The starting design is a 125-residue nanobody that sits against a helical surface of the multidrug resistance operon repressor from Desulfovibrionaceae. All structures and binding changes described here are computed rather than measured.

Target sequence: MNNKEETIKYMTGRLIRIINKHLRIEEQPIPISEGVELTSSEVHCLQAIGLNEGTNLKSIASVMGVSKSAVSQMVSKLEKKKLVRKDRALDNNKEFLAFLTDSGWEAFNIHQEFHERHMHNLLGRLDEFSDPQIASASAILAVVETVVDERMSEIFSRLK

Starting design: QVQLQESGGGLVQPGGSLRLSCAASGFTFGDFSMSWVRQAPGEGREWVSYILSDGGVTYYADSVKGRFTIARDNVKNTLYLLMDSLKSDDTAVYYCARALRNFWAPKFKLFVTVWGQGTQVTVSS

The two are predicted to dock like this:
């Protein structure tokens, strides 16, 4: 096995470890305010509502890639925490439209800033690298992503 | 009830300096990220600068980087934009905005939840 192949295998192993660490972080409750925590799923639902305010739960479920029942459960939890409110759609269509409360917008902002702070730290750690070095890393990751996309397409086309 | 009121605009010569202020009321200022957005005559709104709720992280558009400084005072509930080395291209109405960034988007895009009234900055000899 040559040095390049060994380096690529080491890099792939590191990528897998990074993914696994990210998944473990996503399992932890996200503190929003004193005594209020959200699961990762609840935060994603909150964000989907904020980005698509005034739409029905079916459309939110579509954006999130989950069932309407799952969104309804998450919305109910967010409503109990006073982060989301529902209004009935007009007429005999008994669909609810979802909106963020002022506290919901605060929660959205706190979570967004959590990510911004981590990105800022990462940018500081990577500042020692030159622009060509960063560009090379970006190009390598793009190839890795393309290979994964092709494998995804192959797997899910066989499940038709 | 939620209000943002800018001040400090005016006429200034190229190379000059201005300080814009934005007084915030009706919400917990220290819990929100904030932005300055400008609109030149006949153009769309252009993001200028963005600051996190505690002031620890700031972002600048390439066109103003190194010349403008965003700051906030969470005790006085005031957002600032310090503008140095002003150019004619900086002529615009400047808006204070309570805004958040879509971290997930590949390019910088703001969601503005509250707009200020705007203050005119004119850079002319």
């Amino acid at each position: 096995m040559n040095n390049k192949e060994e380096t690529i295998k080491y890099m792939t192993g590191r990528l897998i470890r990074i993914i696994n660490k990210h998944l473990r972080i996503e399992e932890q409750p996200i503190p929003i305010s004193e005594g209020v925590e959200l699961t990762s799923s609840e935060v994603h639902c909150l964000q989907a509502i904020g980005l698509n305010e005034g739409t029905n739960l079916k459309s939110i479920a579509s954006v999130m890639g989950v069932s309407k029942s799952a969104v309804s459960q998450m919305v109910s939890k967010l409503e109990k925490k006073k982060l989301v409110r529902k209004d009935r759609a007009l007429d005999n269509n008994k669909e609810f439209l979802a909106f963020l409360t002022d506290s919901g917008w605060e929660a959205f902002n706190i979570h967004q800033e959590f990510h911004e702070r981590h990105m800022h730290n990462l940018l500081g750690r990577l500042d020692e690298f030159s622009d060509p070095q960063i560009a090379s890393a970006s190009a390598i990751l793009a190839v890795v992503e393309t290979v994964v996309d092709e494998r995804m397409s192959e797997i899910f086309s066989r499940l038709k | 009830q939620v209000q943002l009121q800018e001040s400090g605009g005016g006429l200034v010569q190229p190379g000059g300096s201005l300080r814009l202020s934005c007084a915030a009321s009706g919400f917990t200022f220290g819990d929100f990220s904030m932005s300055w957005v400008r609109q030149a005559p006949g153009e769309g709104r252009e993001w200028v600068s963005y600051i996190l709720s505690d002031g620890g992280v700031t972002y600048y558009a390439d066109s103003v980087k190194g010349r403008f400084t965003i700051a906030r005072d969470n005790v006085k509930n005031t957002l600032y934009l310090l503008m140095d080395s002003l150019k004619s291209d900086d002529t615009a109405v400047y808006y204070c905005a309570r805004a958040l960034r879509n971290f997930w988007a590949p390019k910088f895009k703001l969601f503005v939840t509250v707009w200020g009234q705007g203050t005119q900055v004119t850079v002319s000899s």

Residues are numbered sequentially along each chain, without an antibody numbering scheme. The binder's CDR1 loop lies against target Trp105, Glu106 and Asn109. CDR2 covers target Glu113 to His120, with its Asp54 forming a salt bridge to target Arg117. CDR3 reaches from target Trp105 to Met119, with its Arg101 forming a salt bridge to target Glu116. Each design is made from the best sequence so far, called the parent sequence.

## Design 1: Phe32Arg/Val57Tyr

Binder Phe32 rests against target Trp105 and Glu106, and binder Val57 against target His120. The Phe32Arg/Val57Tyr variant, set against the parent sequence, is a weaker predicted binder. It cannot be placed reliably on the target, and either edit could be responsible.

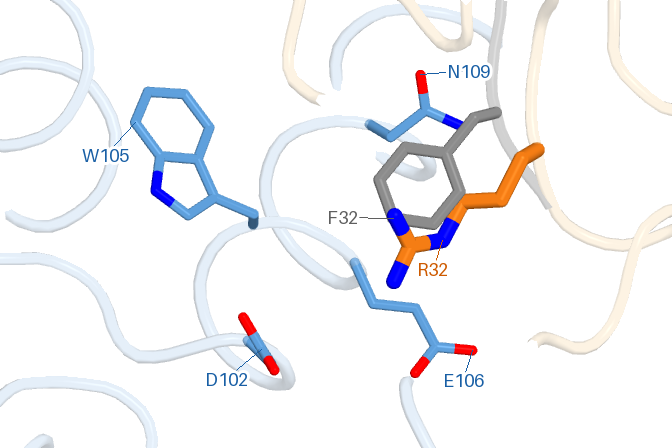
Phe32Arg with target Asp102, Trp105, Glu106 and Asn109, showing the old side chain in gray, the new in orange and target residues in blue. Here and below, any dashes link polar atoms that lie close in one sampled model; the text follows the consensus of the predictions, so the two can differ.

## Design 2: Leu52Tyr

Binder Leu52 lies against target Glu113 and Arg117. For Leu52Tyr, the computation gives weaker binding. The new contacts are uncertain, but an aromatic ring may be too bulky for this stretch of helix.

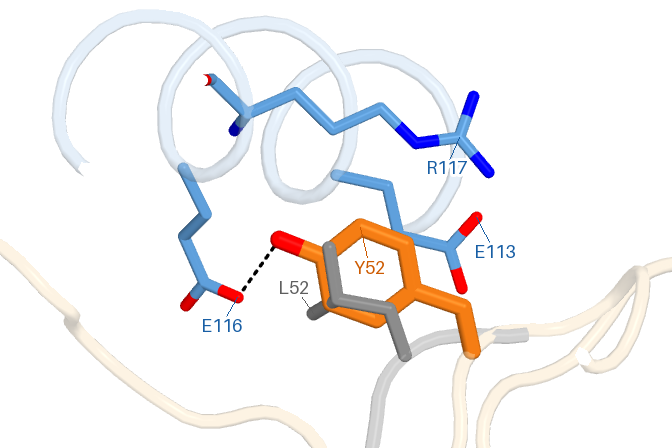
Leu52Tyr with target Glu113, Glu116 and Arg117.

## Design 3: Thr113Trp

Here Thr113Trp is examined, at a binder position touching target Trp105. Predicted binding is diminished by it. No dependable pose emerges, possibly because the large indole does not fit where threonine did.

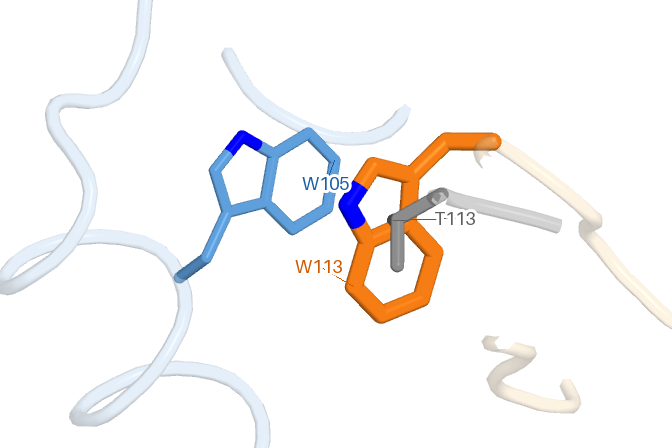
Thr113Trp with target Trp105.

## Design 4: Ala99Val

Binder Ala99 only grazes target Asn109. Given Ala99Val, modelled binding drops. The variant's placement is uncertain, and so slight an original contact does not explain the loss.

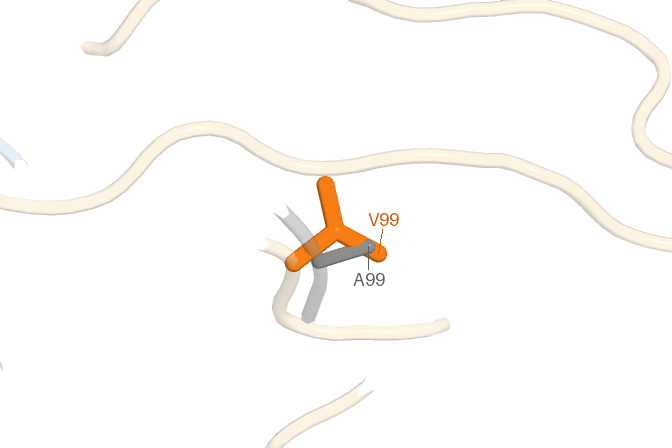
Ala99Val, with no target residue close enough to be drawn.

## Design 5: Phe32Tyr

Phe32Tyr adds a hydroxyl to the binder ring that meets target Trp105 and Glu106. Once it is introduced, the predicted interaction weakens. The new contacts are unresolved, though the site may lack room or a hydrogen-bonding partner for the hydroxyl.

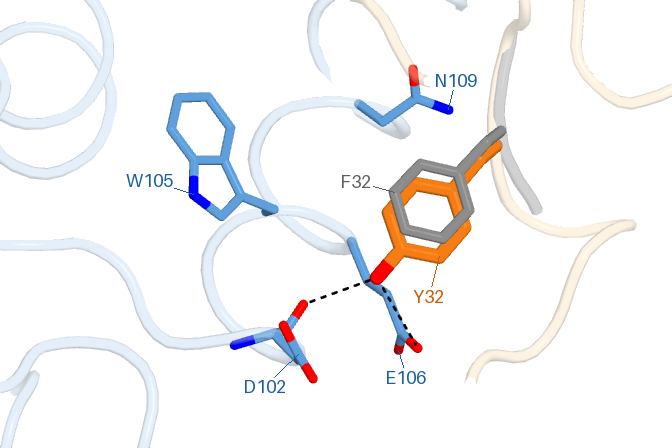
Phe32Tyr with target Asp102, Trp105, Glu106 and Asn109.

## Design 6: Phe32Tyr/Ser53Phe

The same edit beside target Trp105 and Glu106 now accompanies the replacement of binder Ser53, which hydrogen-bonds to target Glu113 through both backbone and side chain. The Phe32Tyr/Ser53Phe mutant is expected to bind less avidly than the parent sequence. It has no trustworthy pose. Losing the serine hydroxyl may hurt, but Phe32Tyr is already unfavorable alone.

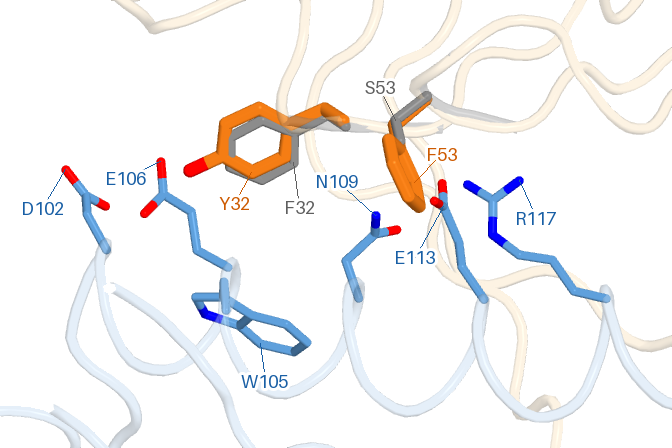
Phe32Tyr/Ser53Phe laid onto the parent's pose, with target Asp102, Trp105, Glu106, Asn109, Glu113 and Arg117.

## Design 7: Phe103Pro

Binder Phe103, in CDR3, contacts target His115, Glu116 and Met119. Compared with the parent sequence, the Phe103Pro variant is predicted to be a stronger binder, and the edit is carried forward.

Proline keeps those contacts and adds target Gln112. Elsewhere, binder Phe32 gains target Asn109 and binder Trp104 gains target Met119. Proline is compact and restricts backbone rotation, so it may hold the loop in a shape that sits closer to the helix.

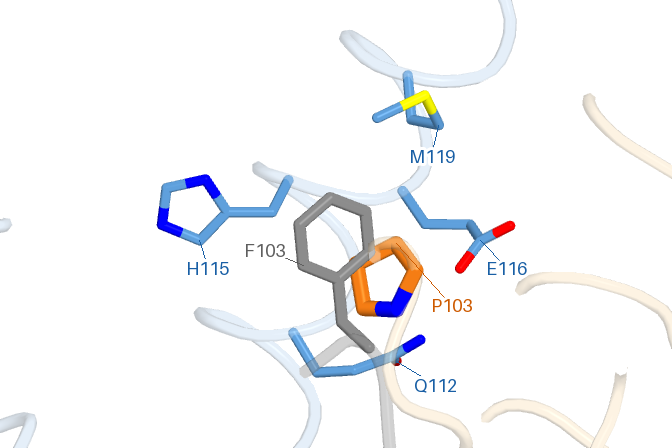
Phe103Pro with target Gln112, His115, Glu116 and Met119.

## Design 8: Thr28Lys

Binder Thr28 just brushes target Glu106. Computed binding for Thr28Lys is essentially unaltered, and the parent sequence stays. Lysine also makes only glancing contact with the glutamate, which suggests that an opposite charge adds little without close pairing.

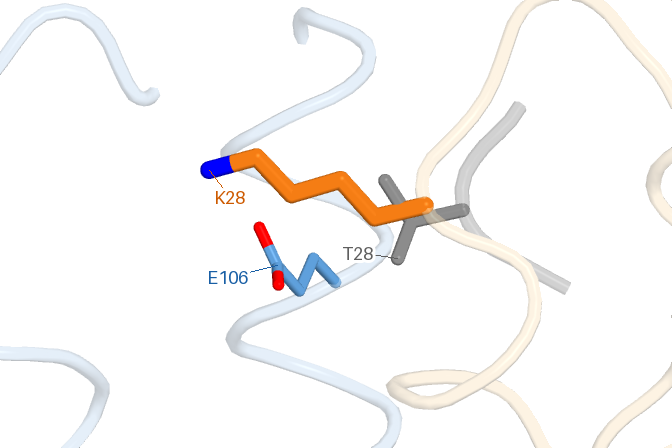
Thr28Lys with target Glu106.

## Design 9: Phe32Glu/Leu52Ile

Binder Phe32 now touches target Trp105, Glu106 and Asn109, while binder Leu52 touches target Glu113, Glu116 and Arg117. Here the edits are Phe32Glu/Leu52Ile, and predicted binding is greatly diminished by them.

No reliable pose is found. The edits are not separated, but glutamate is the likelier cause, since it replaces a nonpolar ring with a negative charge near target Glu106.

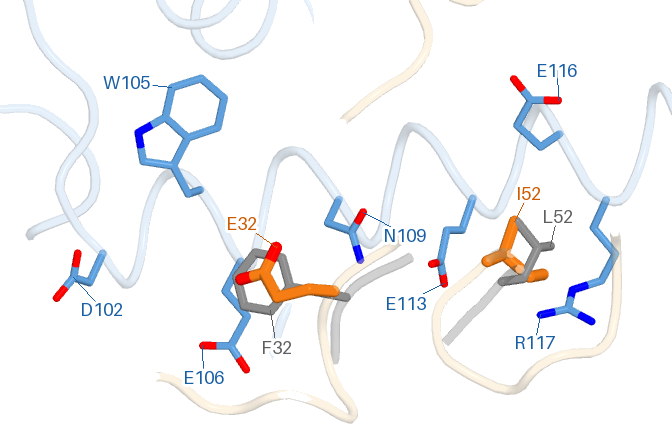
Phe32Glu/Leu52Ile with target Asp102, Trp105, Glu106, Asn109, Glu113, Glu116 and Arg117.

## Design 10: Trp104Tyr/Phe111Tyr

Binder Trp104 leans on target His115 and Met119, and binder Phe111 on target Leu51. With Trp104Tyr/Phe111Tyr, modelled binding stays about level, and neither edit is kept. Tyr104 retains both partners and adds a hydrogen bond to target His115, while Tyr111 nearly loses target Leu51. A gain and a loss may cancel, or both may be unimportant.

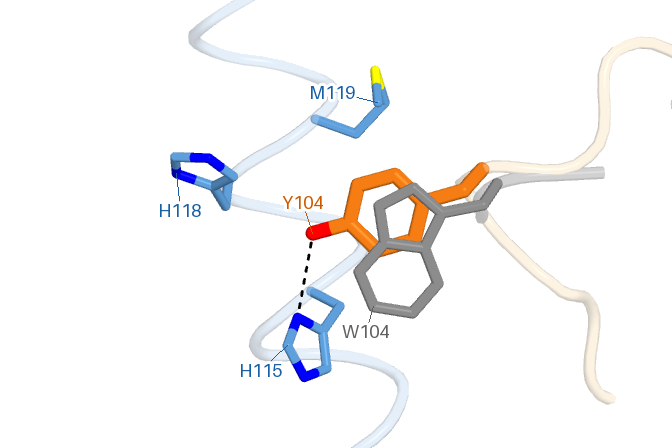
Trp104Tyr with target His115, His118 and Met119.

## Design 11: Val57Ile

Val57Ile lengthens by one carbon a binder side chain that touches target His120. Once it is made, the predicted interaction strengthens, and the edit joins the parent sequence. Isoleucine reaches target Arg117 as well as His120, and binder Leu100 gains contact with target Gln112. The extra carbon probably fills space that valine leaves open.

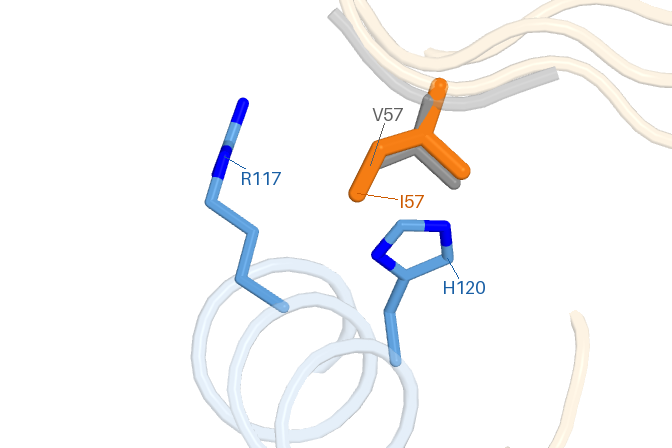
Val57Ile with target Arg117 and His120.

## Design 12: Ile57Thr

Binder Ile57 spans target Arg117 and His120. The Ile57Thr mutant is expected to bind less avidly than the parent sequence. Threonine keeps only His120, and binder Leu100 loses target Gln112. This reversal supports the inference that position 57 needs nonpolar reach.

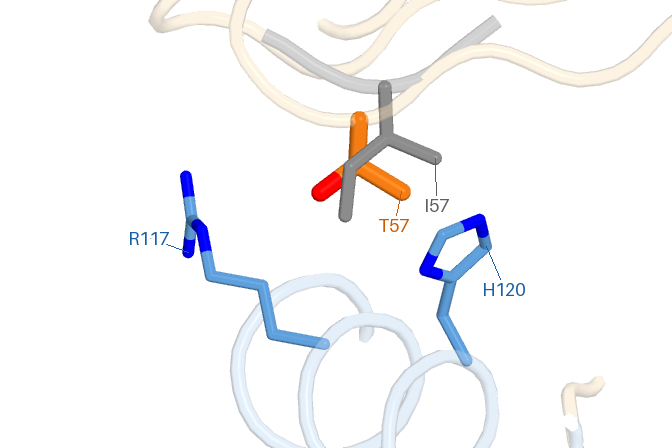
Ile57Thr with target Arg117 and His120.

## Design 13: Asp31Ile/Leu52Ile

Binder Asp31 sits against the like-charged target Glu106 and makes a backbone hydrogen bond to target Asn109. Binder Leu52 contacts target Glu113, Glu116 and Arg117. The Asp31Ile/Leu52Ile variant, set against the parent sequence, is a stronger predicted binder, and both edits are carried forward.

Ile31 keeps the backbone bond and lies against target Glu106 and Ile110, while Ile52 retains target Glu113 and Arg117. Relief of charge repulsion and new hydrophobic contact at position 31 plausibly explain the gain, although neither edit is tested alone.

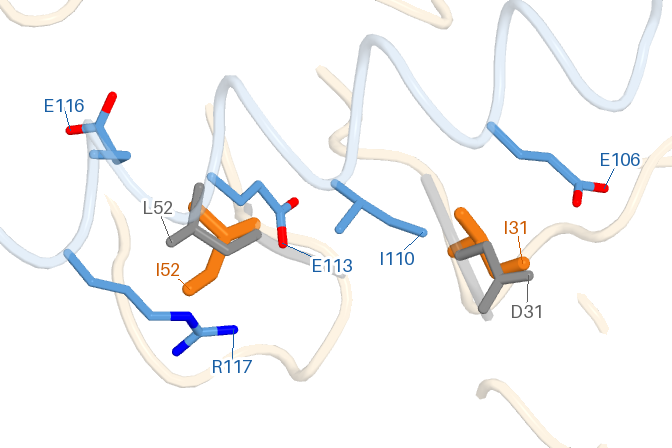
Asp31Ile/Leu52Ile with target Glu106, Ile110, Glu113, Glu116 and Arg117.

## Design 14: Ile57Gln

Binder Ile57 now meets target Glu116, Arg117 and His120. For Ile57Gln, the computation gives much weaker binding. The variant cannot be positioned with confidence, but a flexible, polar side chain probably substitutes poorly for isoleucine's branched hydrocarbon.

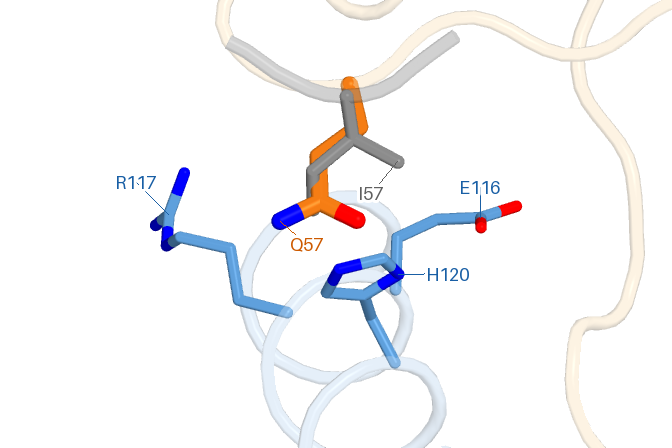
Ile57Gln with target Glu116, Arg117 and His120.

## Design 15: Ile57Thr/Leu100Phe

Here Ile57Thr/Leu100Phe is examined. Binder Ile57 touches target Glu116, Arg117 and His120, and binder Leu100 touches target Phe108, Asn109 and Gln112. Predicted binding is greatly diminished by the pair.

Thr57 reaches only target His120, while Phe100 meets target Leu51, Trp105 and Phe108. Binder Thr28 loses a hydrogen bond to target Glu106, binder Ser33 its backbone bond to target Asn109, and binder Pro103 its contact with target Met119. Ile57Thr alone costs less in an earlier parent sequence, so the larger ring may add to the loss by shifting the binder.

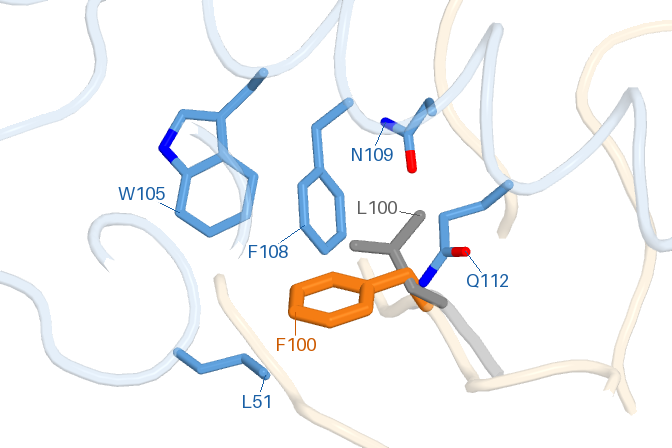
Leu100Phe with target Leu51, Trp105, Phe108, Asn109 and Gln112.

## What the target wants

The best sequence is Design 13, which carries Asp31Ile/Leu52Ile/Val57Ile/Phe103Pro. It is predicted to bind far better than the start, with moderate confidence in the modelled interface.

Final design: QVQLQESGGGLVQPGGSLRLSCAASGFTFGIFSMSWVRQAPGEGREWVSYIISDGGITYYADSVKGRFTIARDNVKNTLYLLMDSLKSDDTAVYYCARALRNPWAPKFKLFVTVWGQGTQVTVSS

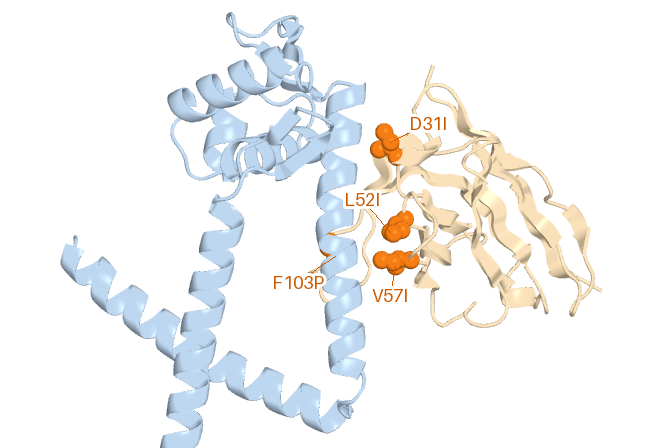
The whole final complex, with the target pale blue, the binder pale orange and side chains that differ from the start as orange spheres.

The predictions favor a binder that combines polar anchors with closely fitted nonpolar side chains. Binder Ser33 and Ser53 hydrogen-bond to target Asn109 and Glu113, respectively. Binder Asp54 pairs with target Arg117, and binder Tyr59 and Arg101 engage target Glu116. None of these is edited alone, so their importance is inferred from the structure.

Around these anchors, the favored binder residues are isoleucine at 57, proline at 103, phenylalanine at 32 and, taken together, isoleucines at 31 and 52. Lysine at 28 and paired tyrosines at 104 and 111 are tolerated without predicted gain. The predictions argue against polar or charged replacements at 32 and 57, and against added bulk at 52, 99, 113 and probably 100. They also suggest keeping negative charge away from target Glu106.